Biochemist: The target is a NUDIX hydrolase from Alphaproteobacteria: MKKQKRRRQVAALPYWIDPHGELKLLLVTSRDTGRWVLPKGWPMKGRRLYEAAKIEAFEEAGIDGKIGKKAVGEYDYDKDGEVPCRVRVYPLSVAGLRDEWPEMDERQRQWHCPGVAADLVDERDLKALLRSTPAILDLSVDRRT

The starting binder is an antibody Fv, numbered sequentially along each chain: VH: QVQLQESGPGLVKPSETLSLTCTVSGFSDGINLDHWVRQAPGKGLEWLGVISNSGRRSYNTPFTSRLTISVDTSKNQFSLKLSSVTAADTAVYYCARGQLLHFDHWGQGTLVTVSS VL: EIVLTQSPDFQSVTPKEKVTITCRASQSVYELLHWYQQKPDQSPKLLIKHASILQSGIPSRFSGSGSGTDFTLTINSLEAEDAATYYCQQSNSFPLTFGQGTKLEIK

In silico complex, binder last:
Amino acid sequence: MKKQKRRRQVAALPYWIDPHGELKLLLVTSRDTGRWVLPKGWPMKGRRLYEAAKIEAFEEAGIDGKIGKKAVGEYDYDKDGEVPCRVRVYPLSVAGLRDEWPEMDERQRQWHCPGVAADLVDERDLKALLRSTPAILDLSVDRRT
Amino acid sequence: QVQLQESGPGLVKPSETLSLTCTVSGFSDGINLDHWVRQAPGKGLEWLGVISNSGRRSYNTPFTSRLTISVDTSKNQFSLKLSSVTAADTAVYYCARGQLLHFDHWGQGTLVTVSS
Amino acid sequence: EIVLTQSPDFQSVTPKEKVTITCRASQSVYELLHWYQQKPDQSPKLLIKHASILQSGIPSRFSGSGSGTDFTLTINSLEAEDAATYYCQQSNSFPLTFGQGTKLEIK
């Protein structure tokens, strides 16, 4: 029997260029352990993967913005130590943060520079993605503020 | 899966322009970065530069005045032009692709000899 | 520019032995270090990304470790088909750079 394939999840990589031109990434705490993660969840019936990622970013972090349709990367993790998942990550240009949002009582959100964000997350592929974000965005999108 | 194939002249005269094309076939979801890497005979790998889907570029420092990397999205191609070549530019030239800045896919390589 | 120094440059090894190749970066590249295998007259092939993540289809006898400046590629129980040149590559900073290579031959 072949090993079971990893289950698909989607995540947003929320980013903002501050008034000084510095790139910032938004992280949230997980509900279970309080560890820092990207806003993420399962695919949604009838929605494209990047649309589901945008919805999760609103529900988990209160983010309004423009989601990119092309993924910047993927990373693997084991949900609850048991369920192997592969997370596809979409870039989200943050336009604003809501003061009230669906999961505000369950999660914290914080802005960090890419290096600090990478230090805060657990997964090696996610650390690499977060550290690489300045270069990927420089090559792929306009970073003007 | 994604496949890359280099094409172009295998012999270039000194002082002329080396010109290569990489044709990409197969589906690749997400943001892709396309690279040129070369390897002189018996030597190691040398990164030349990268181009993104949007056409933005980064070149290795010694090549900034001689190197142009371009993309033609209508043909699924990207290209290399290296001007004012010398014997030191004799190498196998590889095209490569990755979503991040490591090289998931490589072409088979093409030898370009710079000789009179 | 980040210089990657591999050790050794060359090693002749007996099948079934454990082989260790090191890569030292001139400054921290964090986890952004990758390993490639190049067999004679072939293109390089990605073995390991982000220091330790084994690529699909690569035999489990290959493993990678390290972070920061010191990285190791390990081949447990070398096979004859592993005769090749191995390169590390960093993606922390432009320009992207490779190590000088480590050539493995079978005794």

Where does it sit?

Structural biologist: Mostly against a helical stretch, target R124 to S140. Heavy-chain L33, V50, S52 and R56 and light-chain F94 gather around target L139, while light-chain E31 and K49 form salt bridges with target R131 and D125, respectively. Heavy-chain D29 and I31 reach across to target R88 and the K70 loop. All structures and outcomes here are computed predictions, not measurements.

Biochemist: What does the first step, light-chain L32M, do?

Structural biologist: It is predicted to bind far more weakly. This CDR-L1 leucine rests against target A128, and with methionine the antibody cannot be placed reliably. A longer, more flexible side chain may fit that small surface poorly.

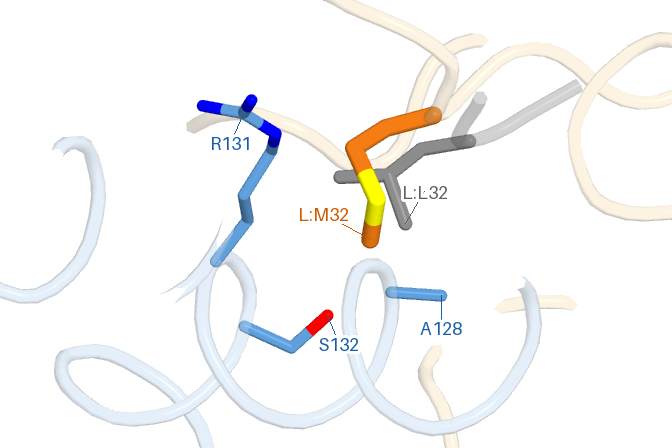
Light-chain L32M beside target A128, R131 and S132, with the old side chain gray, the new one orange and target residues blue. In every panel, a dashed line is a polar contact in that particular model; the text goes by what most predictions agree on, which may be fewer bonds.

Biochemist: And light-chain L32I?

Structural biologist: This too is predicted to bind much more weakly. No dependable model shows whether the contact with target A128 survives. Isoleucine has leucine's size but branches nearer the backbone, which suggests that shape matters here beyond hydrophobicity.

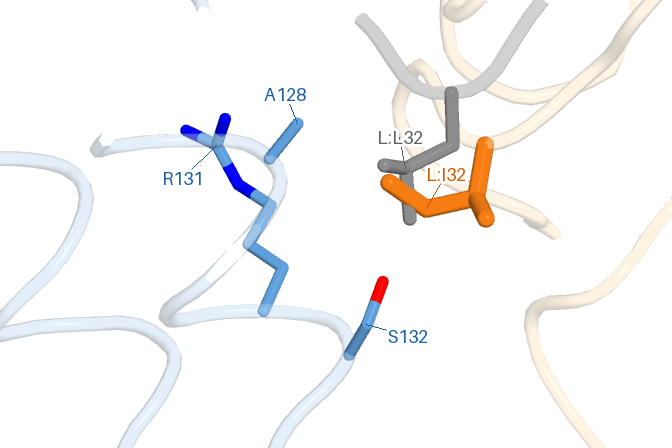
Light-chain L32I with target A128, R131 and S132.

Biochemist: What about heavy-chain N53Y, in CDR-H2?

Structural biologist: Predicted binding is far weaker. The asparagine only grazes target K70, yet the tyrosine variant has no convincing placement. There may be too little room for an aromatic ring.

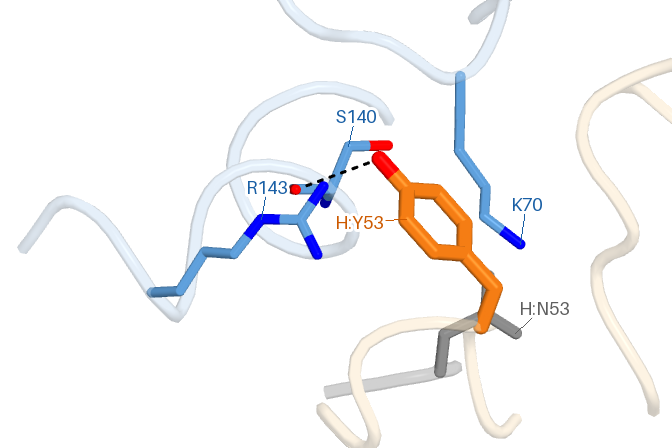
Heavy-chain N53Y near target K70, S140 and R143.

Biochemist: How does light-chain A51V fare?

Structural biologist: It is predicted to bind more tightly, and becomes the parent sequence. Where the CDR-L2 alanine hardly reaches target R124, valine packs against it, probably thanks to its extra methyl groups. Nearby, light-chain I53 gains contact with target D125, although light-chain S52 loses its hydrogen bond to target R124.

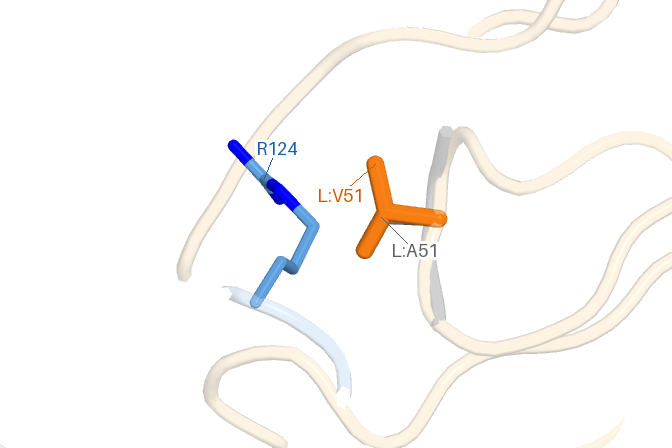
Light-chain A51V next to target R124.

Biochemist: Suppose heavy-chain R56K and L100I come together?

Structural biologist: The pair is predicted to bind far more weakly than the parent sequence. Heavy-chain R56, in CDR-H2, hydrogen-bonds to the backbone of target D138 and lies against target L139 and R143. Heavy-chain L100, in CDR-H3, contacts target L129 and I136. The variant's arrangement is uncertain, and this step cannot separate the two replacements.

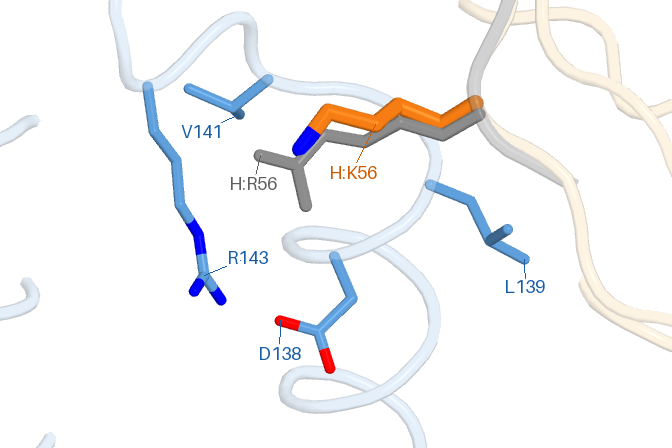
Heavy-chain R56K with target D138, L139 and R143.

Biochemist: And heavy-chain R56K alone?

Structural biologist: By itself, it is predicted to bind much more weakly, with no trustworthy structure. Lysine keeps the positive charge, so arginine's reach and flat guanidinium group may be what suit the backbone of target D138 and the surface beside it.

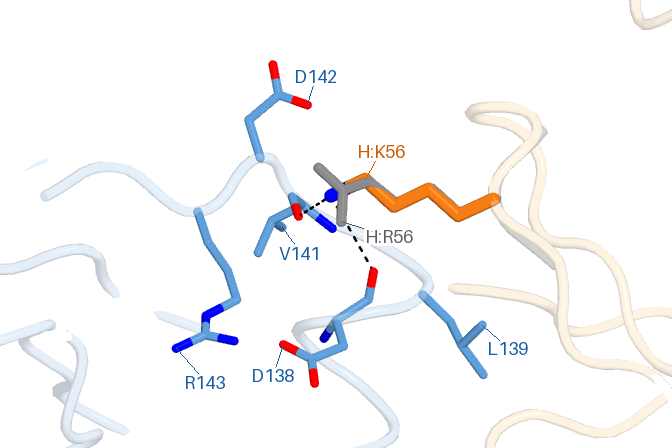
Heavy-chain R56K among target D138, L139, D142 and R143.

Biochemist: What happens with heavy-chain L33N, in CDR-H1?

Structural biologist: Binding is expected to be far weaker. Leucine meets target L139, whereas asparagine leaves the complex poorly defined. A polar amide is probably a poor partner for that hydrophobic side chain.

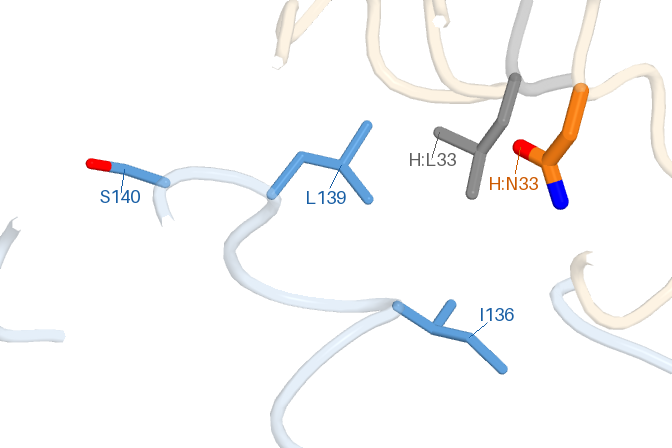
Heavy-chain L33N near target I136, L139 and S140.

Biochemist: And light-chain F94M, in CDR-L3?

Structural biologist: Predicted binding is about the same, so the parent sequence keeps phenylalanine. The ring covers target A135 and L139, while methionine merely brushes the latter. The contacts do not explain why that loss costs so little.

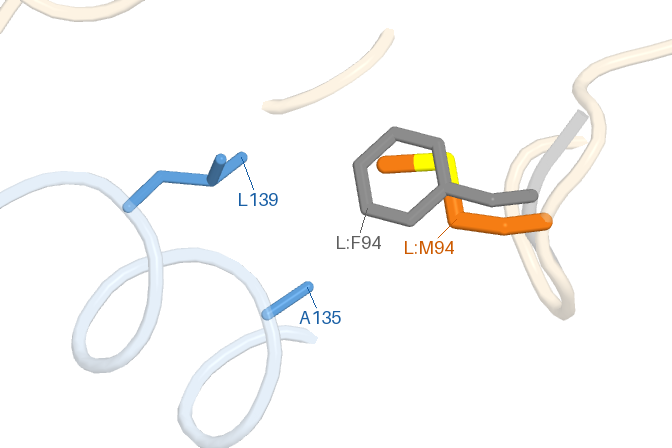
Light-chain F94M beside target A135 and L139.

Biochemist: What does heavy-chain L100W give?

Structural biologist: A design predicted to bind far more weakly. Leucine fits against target L129 and I136, and the much larger indole may crowd them, though the variant's position is too uncertain to show this.

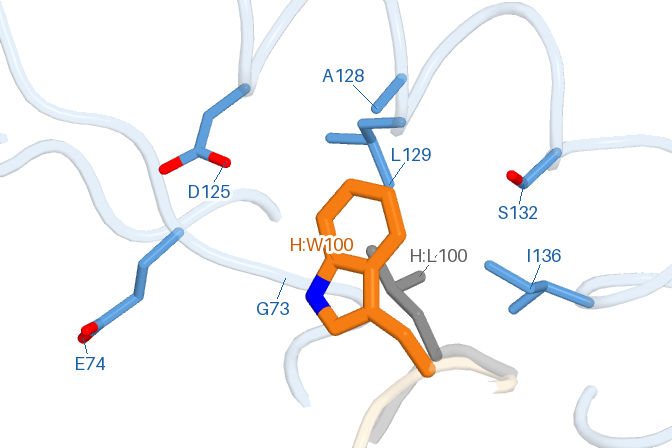
Heavy-chain L100W with target residues including L129, S132 and I136.

Biochemist: How about heavy-chain N53W with heavy-chain L100I?

Structural biologist: Together they are predicted to bind much more weakly, with no clear docking. One puts a bulky ring near target K70, and the other reshapes the side chain facing target L129 and I136. Either or both could be responsible.

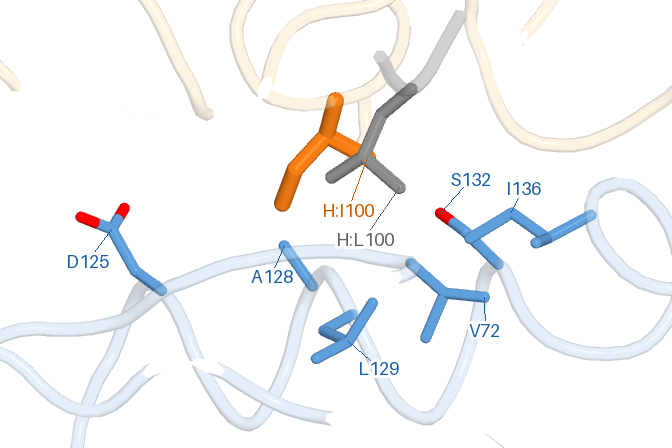
Heavy-chain L100I near target L129, S132 and I136.

Biochemist: And light-chain Y30Q with light-chain V51S?

Structural biologist: The prediction is far weaker binding. The CDR-L1 tyrosine lies against target R131, and the valine against target R124. Smaller polar side chains may give up that packing, but the new contacts are unresolved and neither replacement is isolated.

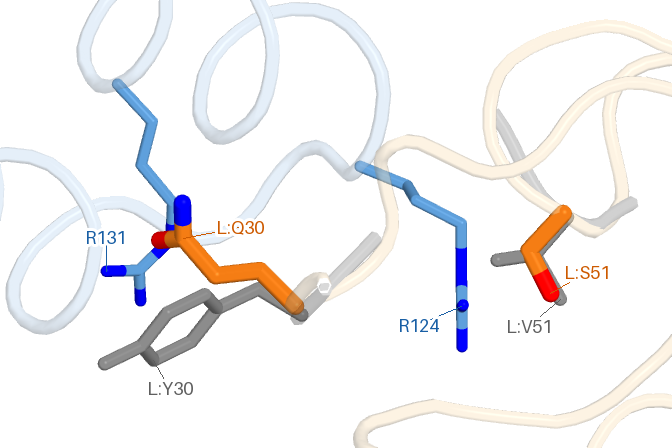
Light-chain Y30Q and V51S overlaid on the parent sequence's pose, with target R124 and R131.

Biochemist: What about light-chain S52W?

Structural biologist: It is predicted to bind much more weakly. This CDR-L2 serine just skims target R124 in the parent sequence. Tryptophan may be too bulky, but without a reliable placement the contacts offer no explanation.

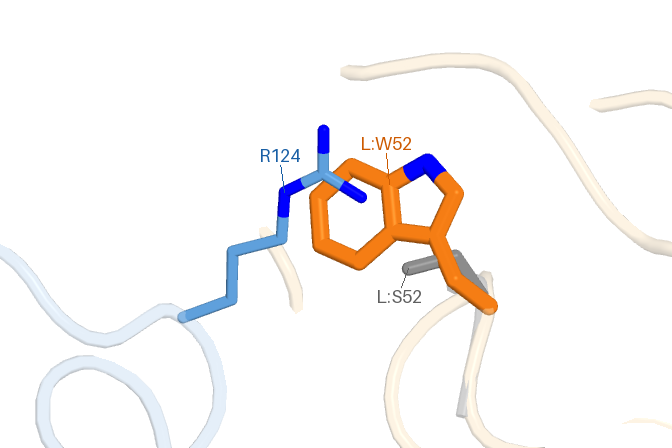
Light-chain S52W beside target R124.

Biochemist: Suppose heavy-chain R56W accompanies light-chain S52E?

Structural biologist: That variant is predicted to bind far more weakly, and its geometry is unclear. Glutamate could in principle pair with target R124, but the step also removes the arginine that bonds to the backbone of target D138. Their separate effects are unknown.

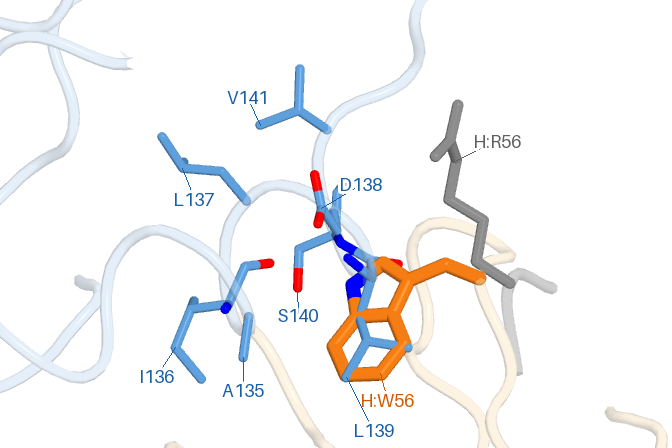
Heavy-chain R56W overlaid on the parent sequence's pose, with target A135 through V141.

Biochemist: What about heavy-chain N53D with heavy-chain R57T?

Structural biologist: This design is predicted to bind more tightly, and both CDR-H2 replacements enter the parent sequence. Aspartate turns a glancing contact with target K70 into a salt bridge. Threonine, like the arginine before it, scarcely meets target L139, and light-chain S52 regains its hydrogen bond to target R124. The salt bridge is a plausible cause, but neither replacement can be credited alone.

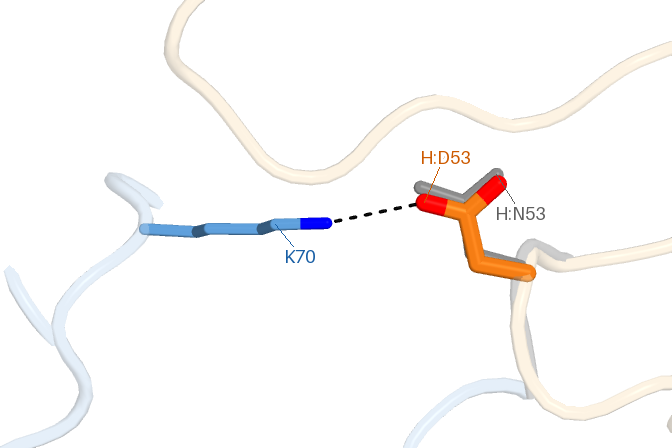
Heavy-chain N53D next to target K70.

Biochemist: And heavy-chain L101V with light-chain Y30D?

Structural biologist: Modelled binding is far weaker, with no dependable arrangement. The CDR-H3 leucine lightly touches target A135, I136 and L139, while the tyrosine rests on target R131. Aspartate offers that arginine an opposite charge, but shortening either side chain may cost useful contact.

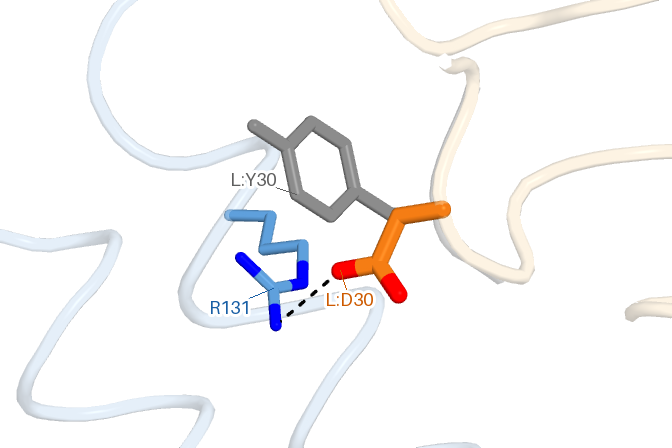
Light-chain Y30D beside target R131.

Biochemist: What does light-chain Y30F do?

Structural biologist: It is predicted to bind about as tightly as the parent sequence, which keeps tyrosine. Phenylalanine still packs against target R131, suggesting that the ring makes the contact and the hydroxyl adds little.

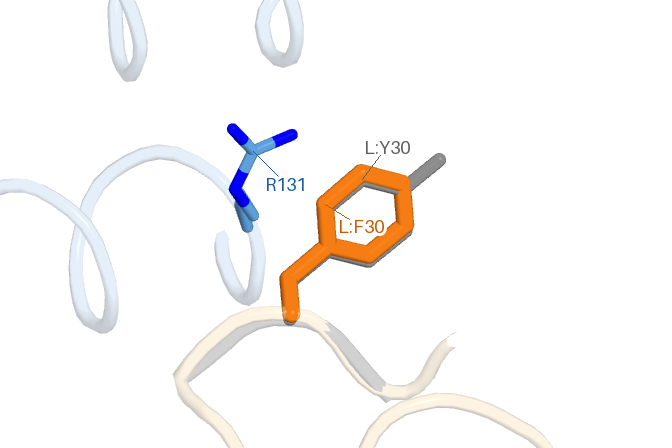
Light-chain Y30F with target R131.

Biochemist: Which design is best overall?

Structural biologist: The one carrying light-chain A51V and heavy-chain N53D and R57T: VH: QVQLQESGPGLVKPSETLSLTCTVSGFSDGINLDHWVRQAPGKGLEWLGVISDSGRTSYNTPFTSRLTISVDTSKNQFSLKLSSVTAADTAVYYCARGQLLHFDHWGQGTLVTVSS VL: EIVLTQSPDFQSVTPKEKVTITCRASQSVYELLHWYQQKPDQSPKLLIKHVSILQSGIPSRFSGSGSGTDFTLTINSLEAEDAATYYCQQSNSFPLTFGQGTKLEIK

It is predicted to bind far more tightly than the start, although confidence in its modelled interface is moderate.

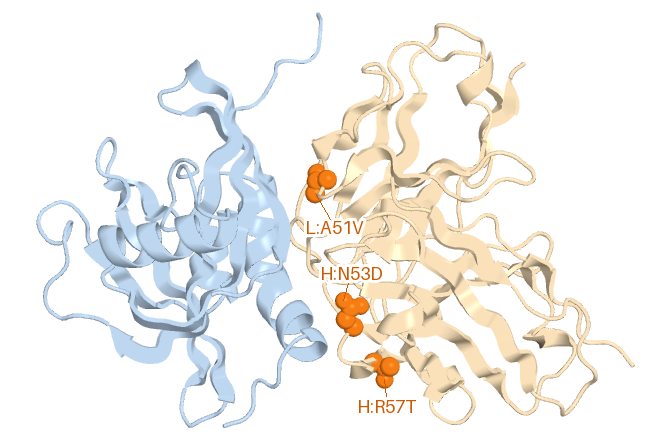
The whole final complex, with the target pale blue, the binder pale orange and side chains that differ from the start as orange spheres.

Biochemist: So what does this target want from a binder?

Structural biologist: The predictions favor closely fitted hydrophobic contacts along the helical stretch, with leucines at heavy-chain 33 for target L139, heavy-chain 100 for target L129 and I136, and light-chain 32 for target A128. They also favor heavy-chain R56 at the backbone of target D138, valine at light-chain 51 against target R124, and probably an aromatic ring at light-chain 30 against target R131.

Around these, the best model pairs opposite charges: heavy-chain D29 and D53 with target R88 and K70, and light-chain E31 and K49 with target R131 and D125. Light-chain 94 tolerates methionine. The predictions argue against large aromatics at heavy-chain 53 and 100 or light-chain 52, and against a polar amide at heavy-chain 33. They disfavor even conservative replacements such as heavy-chain R56K and light-chain L32I, where shape appears to matter beyond charge or hydrophobicity.